# Reading a binder interface, one substitution at a time

The target is a DDE superendonuclease family protein from Pseudomonadota, or possibly one domain of it. The binder is an 88-residue miniprotein.

Target sequence: MLERAQWYAHAARDVLREYVVEQLGERDAVLIVDETGFVKKGQHSVGVQRQYSGTAGRIENSQIGVFLCYVGRGGSAFIDRELYVPKVWTDDRMRCEAAGIPESVEFATKPQIARSMLERVLDAGVPCGWVTGDGVYGGDRHLRLWLESRDQSFV

Starting binder sequence: QKPIYPALLYLAVINNFRTGRSIVVPIYLVVYDDDDDDDDDDVVVVFKVYVFDPNGNLIGSKVEVVEVDEDDDEEEYDEKLRKILREV

Predicted complex (target, then binder):
């Protein structure tokens, strides 16, 4: 049933994206790729490990999410997110299964996650003038080349 | 029934500058322990919608609960969520 719950989460993500575009959509909007760490206690939260948190400025036991933010003159909204599942997790099938992570989930770097989220949003026809991200995303050559192949401006 | 595992599946935050309102939509997976000798737990998805004014006061809220079922029609699910969003 956890795979079915993920299907519901994905459906909600898509409906909420449509709602954001309906309410705030504009041709010159900016899509911002970023990550946020959430400090956690214990070992059970998906993807938790001691890892550098830019928010905290230090190594913490934390969960990292990759987010897309849609910003225009009419407002701003988060329109997509994906949890970063570190390799130590994807290499541990028992831990992943206990946390409800589907068998099909393989390790992906944060820029690879960002690409999949951007692909979903741009393929849906979300109006966007620019994509931007900080050094991790802005410095990733594969992500930049992919965006260029779509004629999507990226800073 | 009492829940044994609520987990946050998704969170949408929408700041509308024209109305000054913020809409917060947390979406939870909730598992209920089923005590009637069945090994299957009840699983639901809970959608909550909170509306705040520019001063941060809560001015509206709605809740929708959807049971997880293998035979669910995606269009019915989508329409339930769209209905809630239209009411804000």
């Amino acid at each position: 049933m956890l795979e079915r719950a993920q299907w519901y989460a994905h459906a909600a993500r898509d409906v909420l994206r449509e709602y954001v575009v309906e309410q705030l959509g504009e041709r010159d909007a900016v899509l911002i790729v970023d990550e946020t760490g959430f400090v956690k206690k214990g070992q059970h939260s998906v993807g938790v490990q001691r890892q550098y948190s830019g928010t905290a400025g230090r190594i913490e036991n934390s969960q990292i999410g990759v987010f897309l933010c849609y910003v225009g003159r009419g407002g701003s909204a988060f329109i997509d997110r994906e949890l970063y599942v570190p390799k130590v997790w994807t290499d541990d099938r028992m831990r992943c299964e206990a946390a409800g992570i589907p068998e099909s989930v393989e390790f992906a770097t944060k820029p690879q996650i960002a690409r999949s989220m951007l692909e979903r949003v741009l393929d849906a026809g979300v109006p966007c003038g620019w994509v931007t991200g900080d050094g991790v995303y802005g410095g990733d050559r594969h992500l930049r080349l992919w965006l260029e192949s779509r004629d999507q401006s990226f800073v | 029934q009492k829940p044994i595992y609520p987990a946050l599946l998704y969170l949408a935050v929408i700041n509308n500058f024209r109305t000054g309102r913020s809409i917060v939509v947390p979406i939870y997976l909730v598992v209920y322990d089923d005590d009637d000798d069945d090994d299957d737990d009840d699983v639901v998805v809970v959608f909550k919608v909170y509306v705040f004014d520019p001063n941060g006061n809560l001015i509206g809220s709605k809740v929708e609960v959807v049971e997880v079922d293998e035979d669910d029609d995606e269009e019915e699910y989508d329409e339930k969520l769209r209905k809630i969003l239209r009411e804000v």

The site has two parts. One is a target helix, roughly R4 to L24, with a largely nonpolar face that includes Y8, A12, V15, L16 and Y19. The other is a strand, G75 to R81, led in by R73 and G74. The binder's first strand (L9 to N16) pairs with the target strand, while its C-terminal helix (E74 to L85) lies against the target helix. Its other strands and the loop at V68 to D72 fill in around them.

Structures and outcomes here are all computed: a model's judgement, not a laboratory assay, says whether a change helps. Each round applies its substitutions to the parent sequence, the best design so far.

## P6A/A12T

Say whether P6A/A12T, both in the binder's first strand, raises binding.

Result: It does, by a plain margin in the prediction, and both changes join the parent sequence. Residue 6 has no steady target contact before or after. At 12, threonine keeps alanine's contact with target L16, and its side chain adds a hydrogen bond to the backbone of target F78. Threonine's hydroxyl makes that possible, which probably helps, though P6A may contribute too.

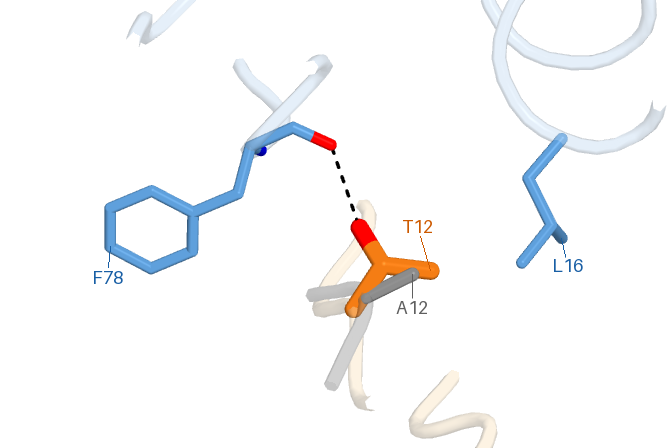
Close-up of A12T, with the old side chain gray, the new one orange, and target residues L16 and F78 blue. The close-ups each come from a single predicted structure, whose polar contacts are dashed; the discussion ignores those that don't recur across predictions.

## A7E/V13I

Say we engineer A7E/V13I into the first strand. Gain, loss, or no real change in binding?

Result: Gain, a plain one as predicted, and the parent sequence takes up both. E7 touches nothing steadily on the target, as with A7. I13 retains the backbone pairing with target F78 and the contact with its side chain. Isoleucine is slightly larger and just as nonpolar, so it may cover F78 better, but the round cannot separate the two changes.

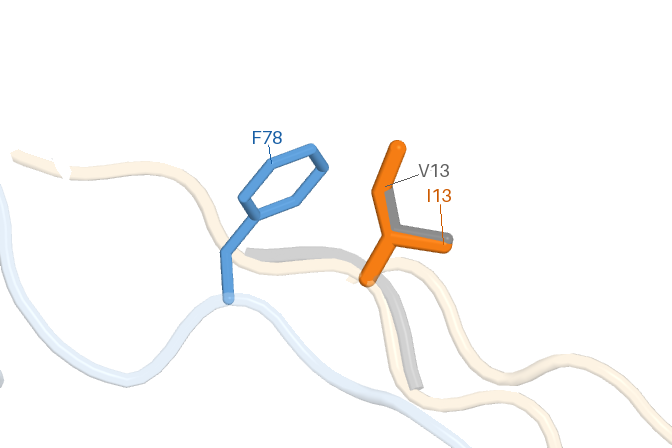
Close-up of V13I beside target F78.

## Y10F/D69H

Does Y10F/D69H, one change in the first strand and one in the loop before the helix, cost us anything in binding to the target?

Result: Yes, predicted binding is plainly lost, and the parent sequence stands. F10 still rests against target R13 and L16, but exchanges R81 for D80. H69 gains a backbone hydrogen bond to target R4, where D69 only grazes R4 and Y8. One possible reason is charge: aspartate's negative charge suits the positive R4 better than histidine does. The share due to Y10F is unknown.

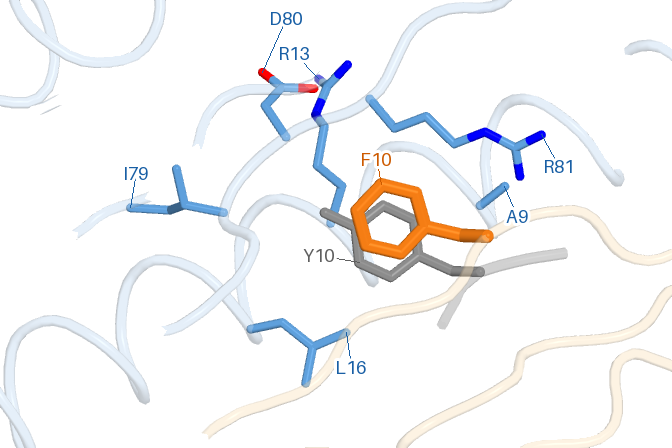
Close-up of Y10F among target residues A9, R13, L16, I79, D80 and R81.

## V45E/Y77F

Could you give me your best estimate of whether V45E/Y77F, in the third strand and the helix, strengthens, weakens or preserves binding to the target?

Result: Weakens, by this estimate, and plainly; neither change is kept. E45 still sits against target Y8. Y77 starts with contacts to target W7, Y8 and A11 and a side-chain hydrogen bond to the backbone of Y8; F77 keeps none of these and meets A12 instead. Phenylalanine has no hydroxyl, so that bond cannot form, a likely part of the loss. T12 also loses its contacts with L16 and F78.

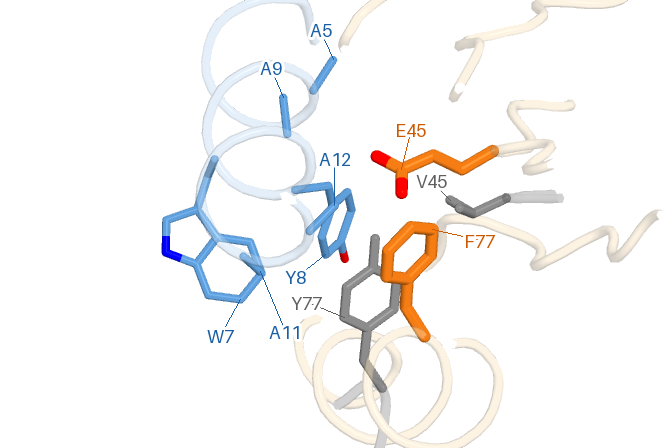
Close-up of V45E and Y77F, with target residues A5, W7, Y8, A9, A11 and A12.

## V68I/Y77L

Is V68I/Y77L, in the loop and the helix, deleterious to binding of the target?

Result: No, it is predicted to be neutral, so the parent sequence is unchanged. I68 reaches target M1, R4 and A5 as well as Y8, which V68 already touches. L77 gives up the hydrogen bond to the Y8 backbone but stays against Y8 and A12. The extra nonpolar contact at 68 may offset what is lost at 77.

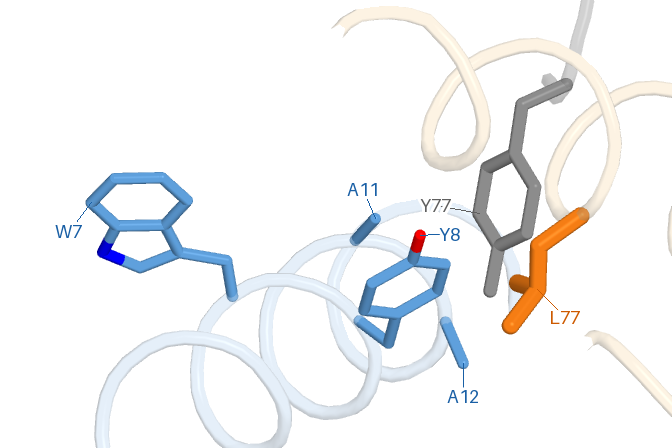
Close-up of Y77L near target residues W7, Y8, A11 and A12.

## L9I/F17Y

Say whether L9I/F17Y, at the two ends of the first strand's pairing region, raises binding.

Result: It doesn't; predicted binding is flat, and the parent sequence stays. I9 keeps its backbone hydrogen bond to target R81 and its contact with A9, trading A5 for Y8. Y17 preserves the backbone pairing with G74 and adds a hydrogen bond to S76. Both replacements resemble the originals in size and character, which fits a flat result.

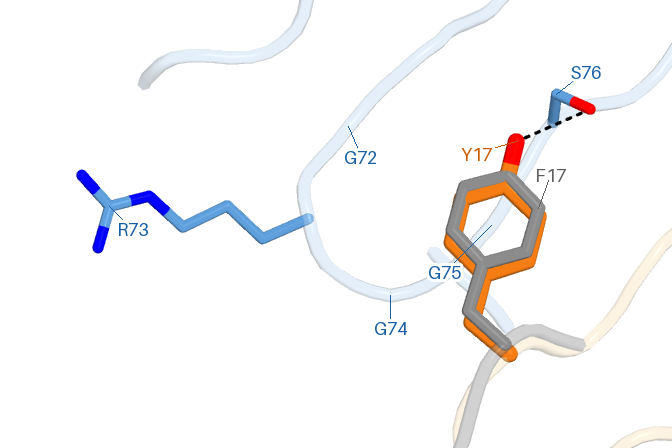
Close-up of F17Y along target residues G72, R73, G74, G75 and S76.

## L9F/L29M

Say we engineer L9F/L29M into the first and second strands. Gain, loss, or no real change in binding?

Result: Loss, and a large one in the prediction; the parent sequence is retained. Yet F9 makes the same contacts as L9, with target A5, A9 and the R81 backbone bond, and M29 adds L2 to A5. The salt bridge between binder D72 and target R4 disappears. These contacts don't account for so big a drop. Phenylalanine's bulk may simply fit poorly at 9, where isoleucine is tolerated.

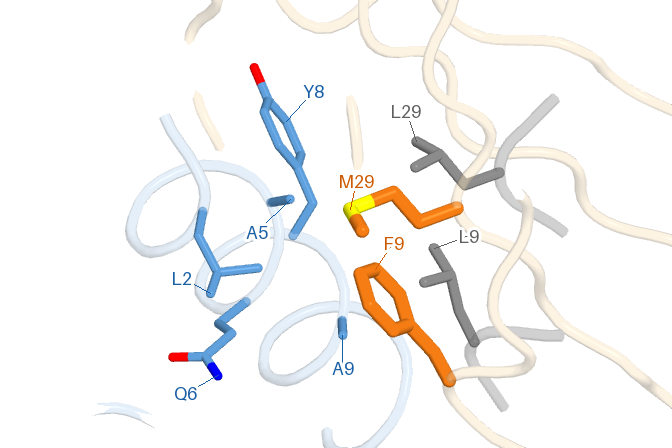
Close-up of L9F and L29M, with target residues L2, A5, Q6, Y8 and A9.

## Y10F/L81A

Does Y10F/L81A, in the first strand and the helix, cost us anything in binding to the target?

Result: Yes, predicted binding is lost by a wide margin, and the parent sequence holds. The model no longer places the binder reliably, so there are no new contacts to interpret. In the parent, L81 sits against target A12 and V15; alanine removes most of that nonpolar side chain. Y10F in its earlier pairing brings a smaller loss, which hints at L81A without proving it.

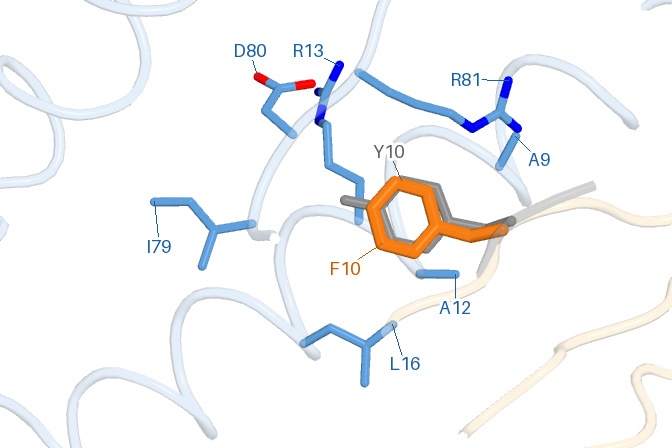
Close-up of Y10F, with target residues A9, A12, R13, L16, I79, D80 and R81.

## L11G/F17K

Could you give me your best estimate of whether L11G/F17K, in the first strand and the loop after it, strengthens, weakens or preserves binding to the target?

Result: Strengthens, by this estimate, and plainly; both changes enter the parent sequence. L11 has no steady target contact, and G11 only brushes L16. K17 keeps F17's backbone pairing with G74 and its contact with G74 and G75. Lysine may do better because its charge is at ease near water, but the contacts scarcely change and the credit stays shared.

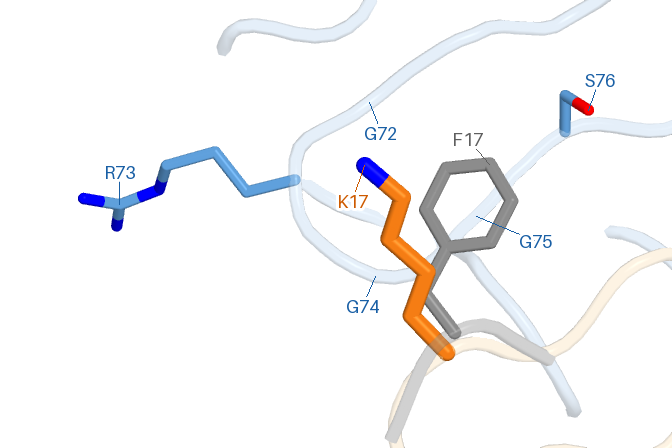
Close-up of F17K beside target residues G72, R73, G74, G75 and S76.

## Y5K/R18Y

Is Y5K/R18Y, at the start of the first strand and in the loop after it, deleterious to binding of the target?

Result: No, it is neutral as predicted, and the parent sequence stays put. Residue 5 lacks a steady target contact either way. Y18 settles against target L24 and G74, where R18 only skims Q23 and G74. N16 gains a hydrogen bond to Q23, but I14 loses L24. These small gains and losses may cancel.

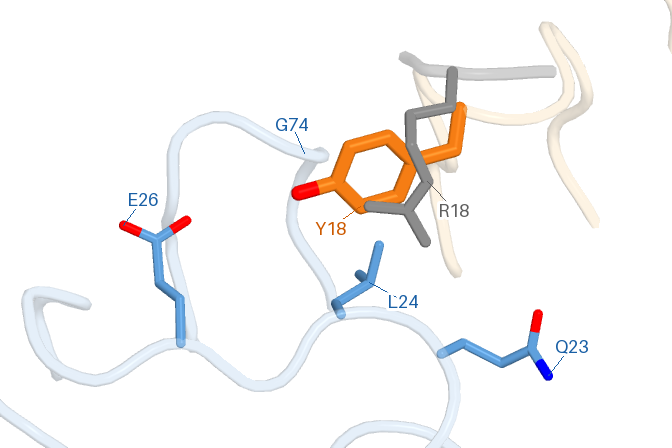
Close-up of R18Y near target residues Q23, L24, E26 and G74.

## V43F/Y77F

Say whether V43F/Y77F, in the third strand and the helix, raises binding.

Result: It doesn't; it plainly lowers it in the prediction, and the parent sequence remains. F43 gains contact with target R4 and Y8, where V43 has none. F77 stays against Y8 and A11 but loses A12 and the hydrogen bond to the Y8 backbone. The missing hydroxyl is again a plausible cause, one that the new contacts at 43 do not repay.

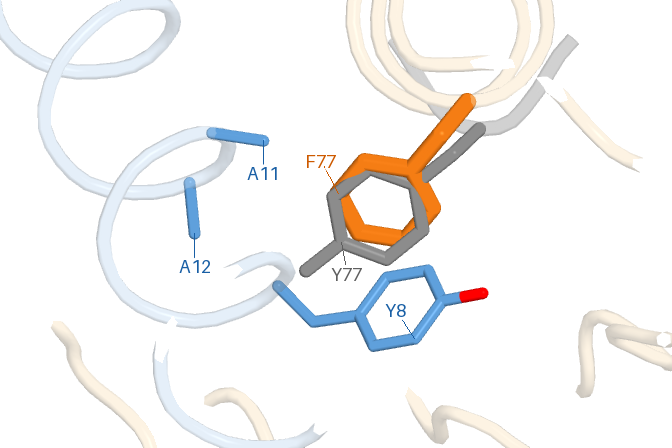
Close-up of Y77F with target residues Y8, A11 and A12.

## V25Y/V43F

Say we engineer V25Y/V43F into the second and third strands. Gain, loss, or no real change in binding?

Result: Loss, predicted to be large, so the parent sequence is kept. F43 again meets target R4 and Y8. Y25 leaves L16 for Y19, and elsewhere Y77 loses its hydrogen bond to the Y8 backbone. Tyrosine is much bulkier and more polar than valine, which may not suit the spot beside L16.

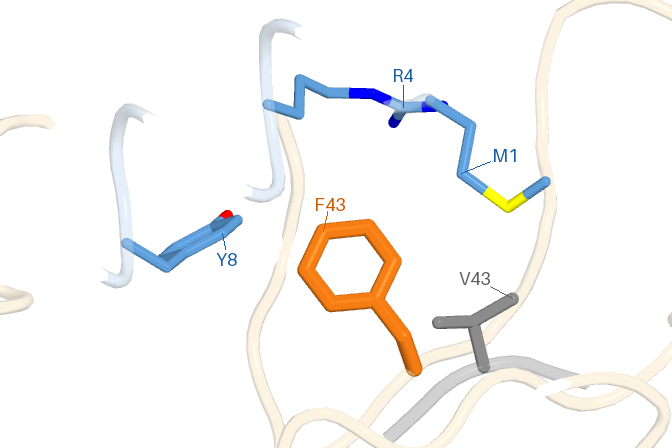
Close-up of V43F with target residues M1, R4 and Y8.

## S22T/L29Q

Does S22T/L29Q, both in the second strand, cost us anything in binding to the target?

Result: Yes, predicted binding is plainly lost, and the parent sequence stands. Residue 22 has no steady target contact before or after. Q29 actually sits more firmly against target A5 than L29 does, so the contacts don't explain the loss. Glutamine's polar side chain may be a poor match for this nonpolar neighbor.

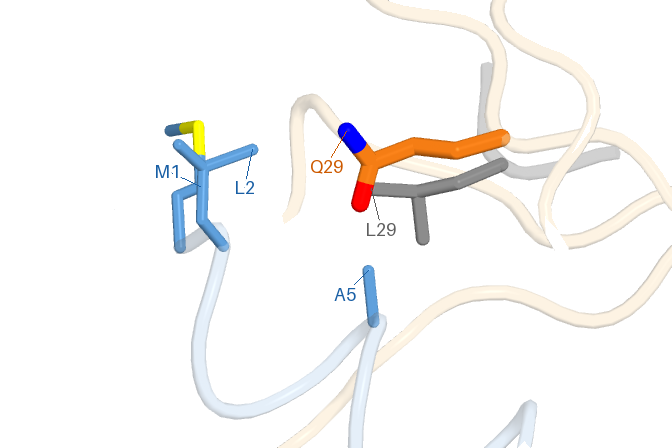
Close-up of L29Q near target residues M1, L2 and A5.

## E70D/L85F

Could you give me your best estimate of whether E70D/L85F, in the loop and near the end of the helix, strengthens, weakens or preserves binding to the target?

Result: Weakens, by this estimate, and severely; the parent sequence is unchanged. D70 keeps the negative charge and the faint touch on target R4. F85 holds on to L16 and Y19 and adds V15, while D78 loses V15. More contact does not mean a better fit here: the larger aromatic ring may crowd its surroundings.

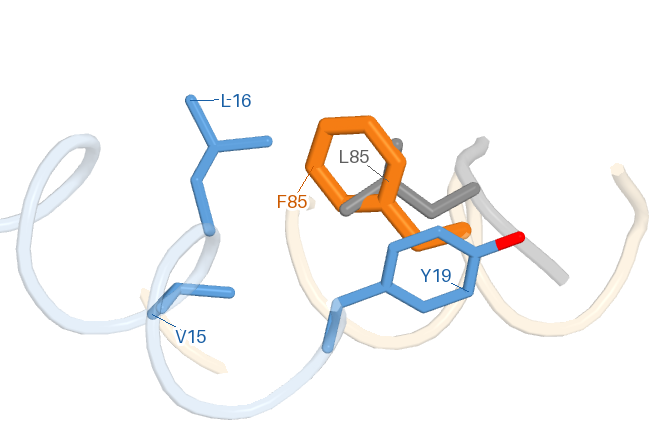
Close-up of L85F against target residues V15, L16 and Y19.

## I14F/Y77K

Is I14F/Y77K, in the first strand and the helix, deleterious to binding of the target?

Result: Yes, deleterious, with a large predicted loss, and the parent sequence stays. The model cannot settle on a placement, so the new contacts are unknown. In the parent, I14 nestles among target Y19, V20, L24 and A77, and Y77 lies against Y8, A11 and A12. Lysine's charge is probably unwelcome beside those nonpolar groups, though I14F could be equally to blame.

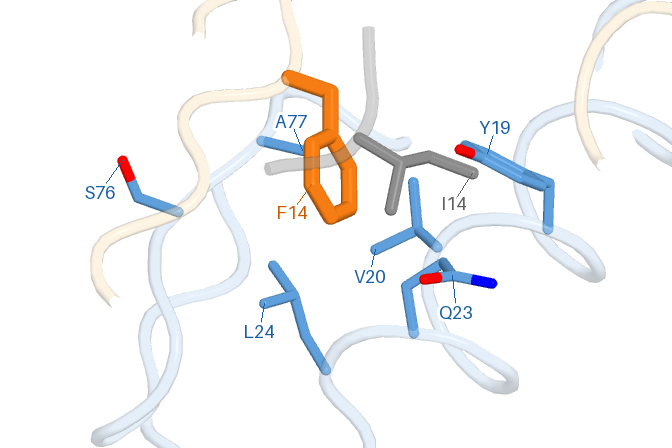
Close-up of I14F, with target residues Y19, V20, Q23, L24, S76 and A77.

## V25M/V68W

Say whether V25M/V68W, in the second strand and the loop, raises binding.

Result: It doesn't; it lowers it greatly in the prediction, and the parent sequence is retained. M25 keeps valine's contact with target L16. W68 extends from Y8 to R4 and W7, but the helix suffers: Y77 loses its hydrogen bond to the Y8 backbone, L81 loses A12 and R82 loses V15. Tryptophan's bulk may disturb these neighbors.

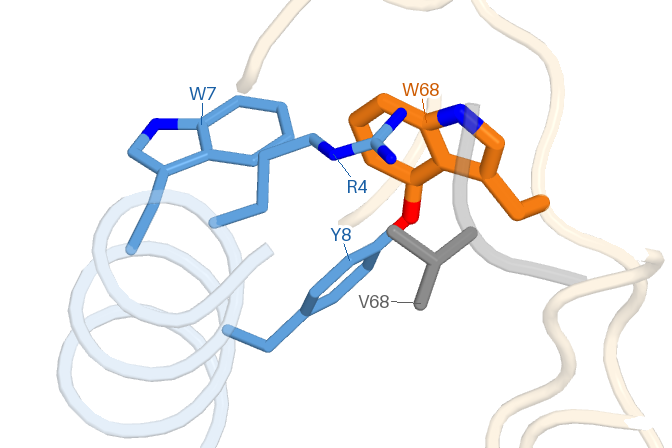
Close-up of V68W with target residues R4, W7 and Y8.

## L8V/I23A

Say we engineer L8V/I23A into the first and second strands. Gain, loss, or no real change in binding?

Result: Loss, a plain one as predicted, and the parent sequence holds. V8 grazes target R81 just as L8 does. A23 loses the light touch on Y19, while I14 loses L24 and V25 loses L16. Alanine offers less nonpolar surface than isoleucine, a likely factor.

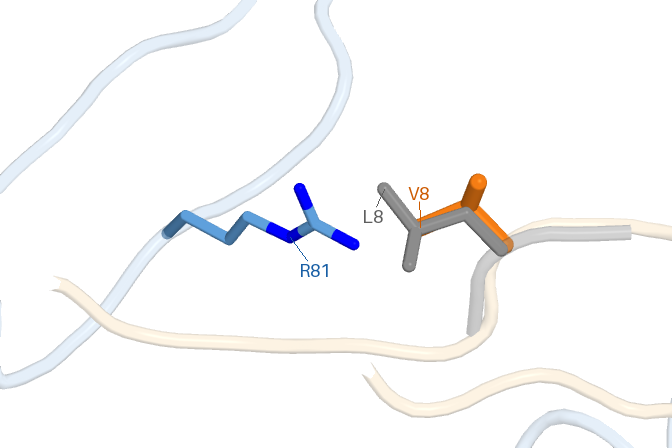
Close-up of L8V beside target R81.

## D78V/R82K

Does D78V/R82K, both in the helix, cost us anything in binding to the target?

Result: No cost; predicted binding holds, and the parent sequence stays as it is. V78 makes only light contact with target W7, A11 and V15, where D78 sits against V15. K82 keeps V15 but loses the salt bridge with E18. Lysine is still positive, so some attraction to E18 may persist.

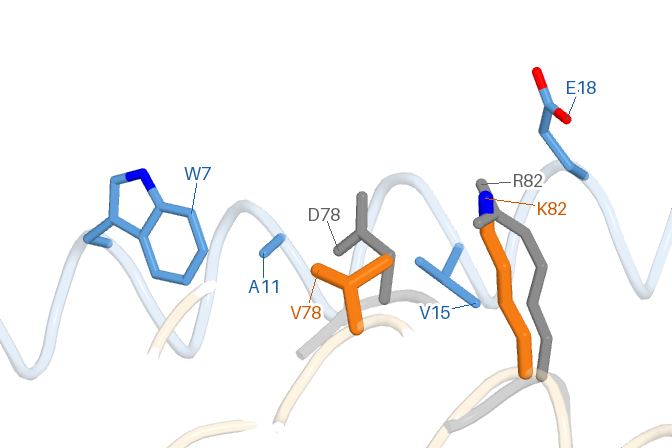
Close-up of D78V and R82K near target residues W7, A11, V15 and E18.

## The best design

The overall best is the parent sequence with P6A, A7E, L11G, A12T, V13I and F17K. It is predicted to be far better than the start, with a confidently modelled interface.

Best binder sequence: QKPIYAELLYGTIINNKRTGRSIVVPIYLVVYDDDDDDDDDDVVVVFKVYVFDPNGNLIGSKVEVVEVDEDDDEEEYDEKLRKILREV

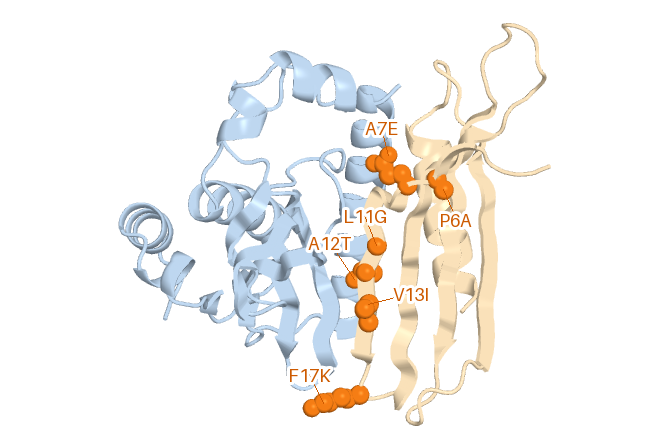
The whole final complex, target pale blue and binder pale orange, with the side chains that differ from the start as orange spheres.

## What this target wants from a binder

The predictions favor a first strand that pairs with target residues G74 to F78 and carries nonpolar side chains. Isoleucine serves at 13 and 14, and leucine or isoleucine at 9, where phenylalanine appears in a large loss. Threonine at 12 adds a hydrogen bond to F78. Tyrosine looks best at 10, since both rounds with phenylalanine there fall. Position 17 is forgiving: its backbone does the pairing, and lysine arrives with a gain.

On the helix, leucine at 81 and 85 covers the nonpolar patch around A12, V15, L16 and Y19. Tyrosine at 77 adds a hydrogen bond to the Y8 backbone; phenylalanine appears in two losses and lysine in a large one, though leucine paired with V68I is neutral. A positive residue at 82 suits E18.

Around these, the predictions favor modest nonpolar side chains: valine at 25, valine or isoleucine at 68, leucine at 29. What to avoid is extra bulk in filled spots and charge or polarity against the nonpolar patch. New contacts alone are no guarantee of a better design. Since every round pairs two substitutions, these single-position lessons remain tentative.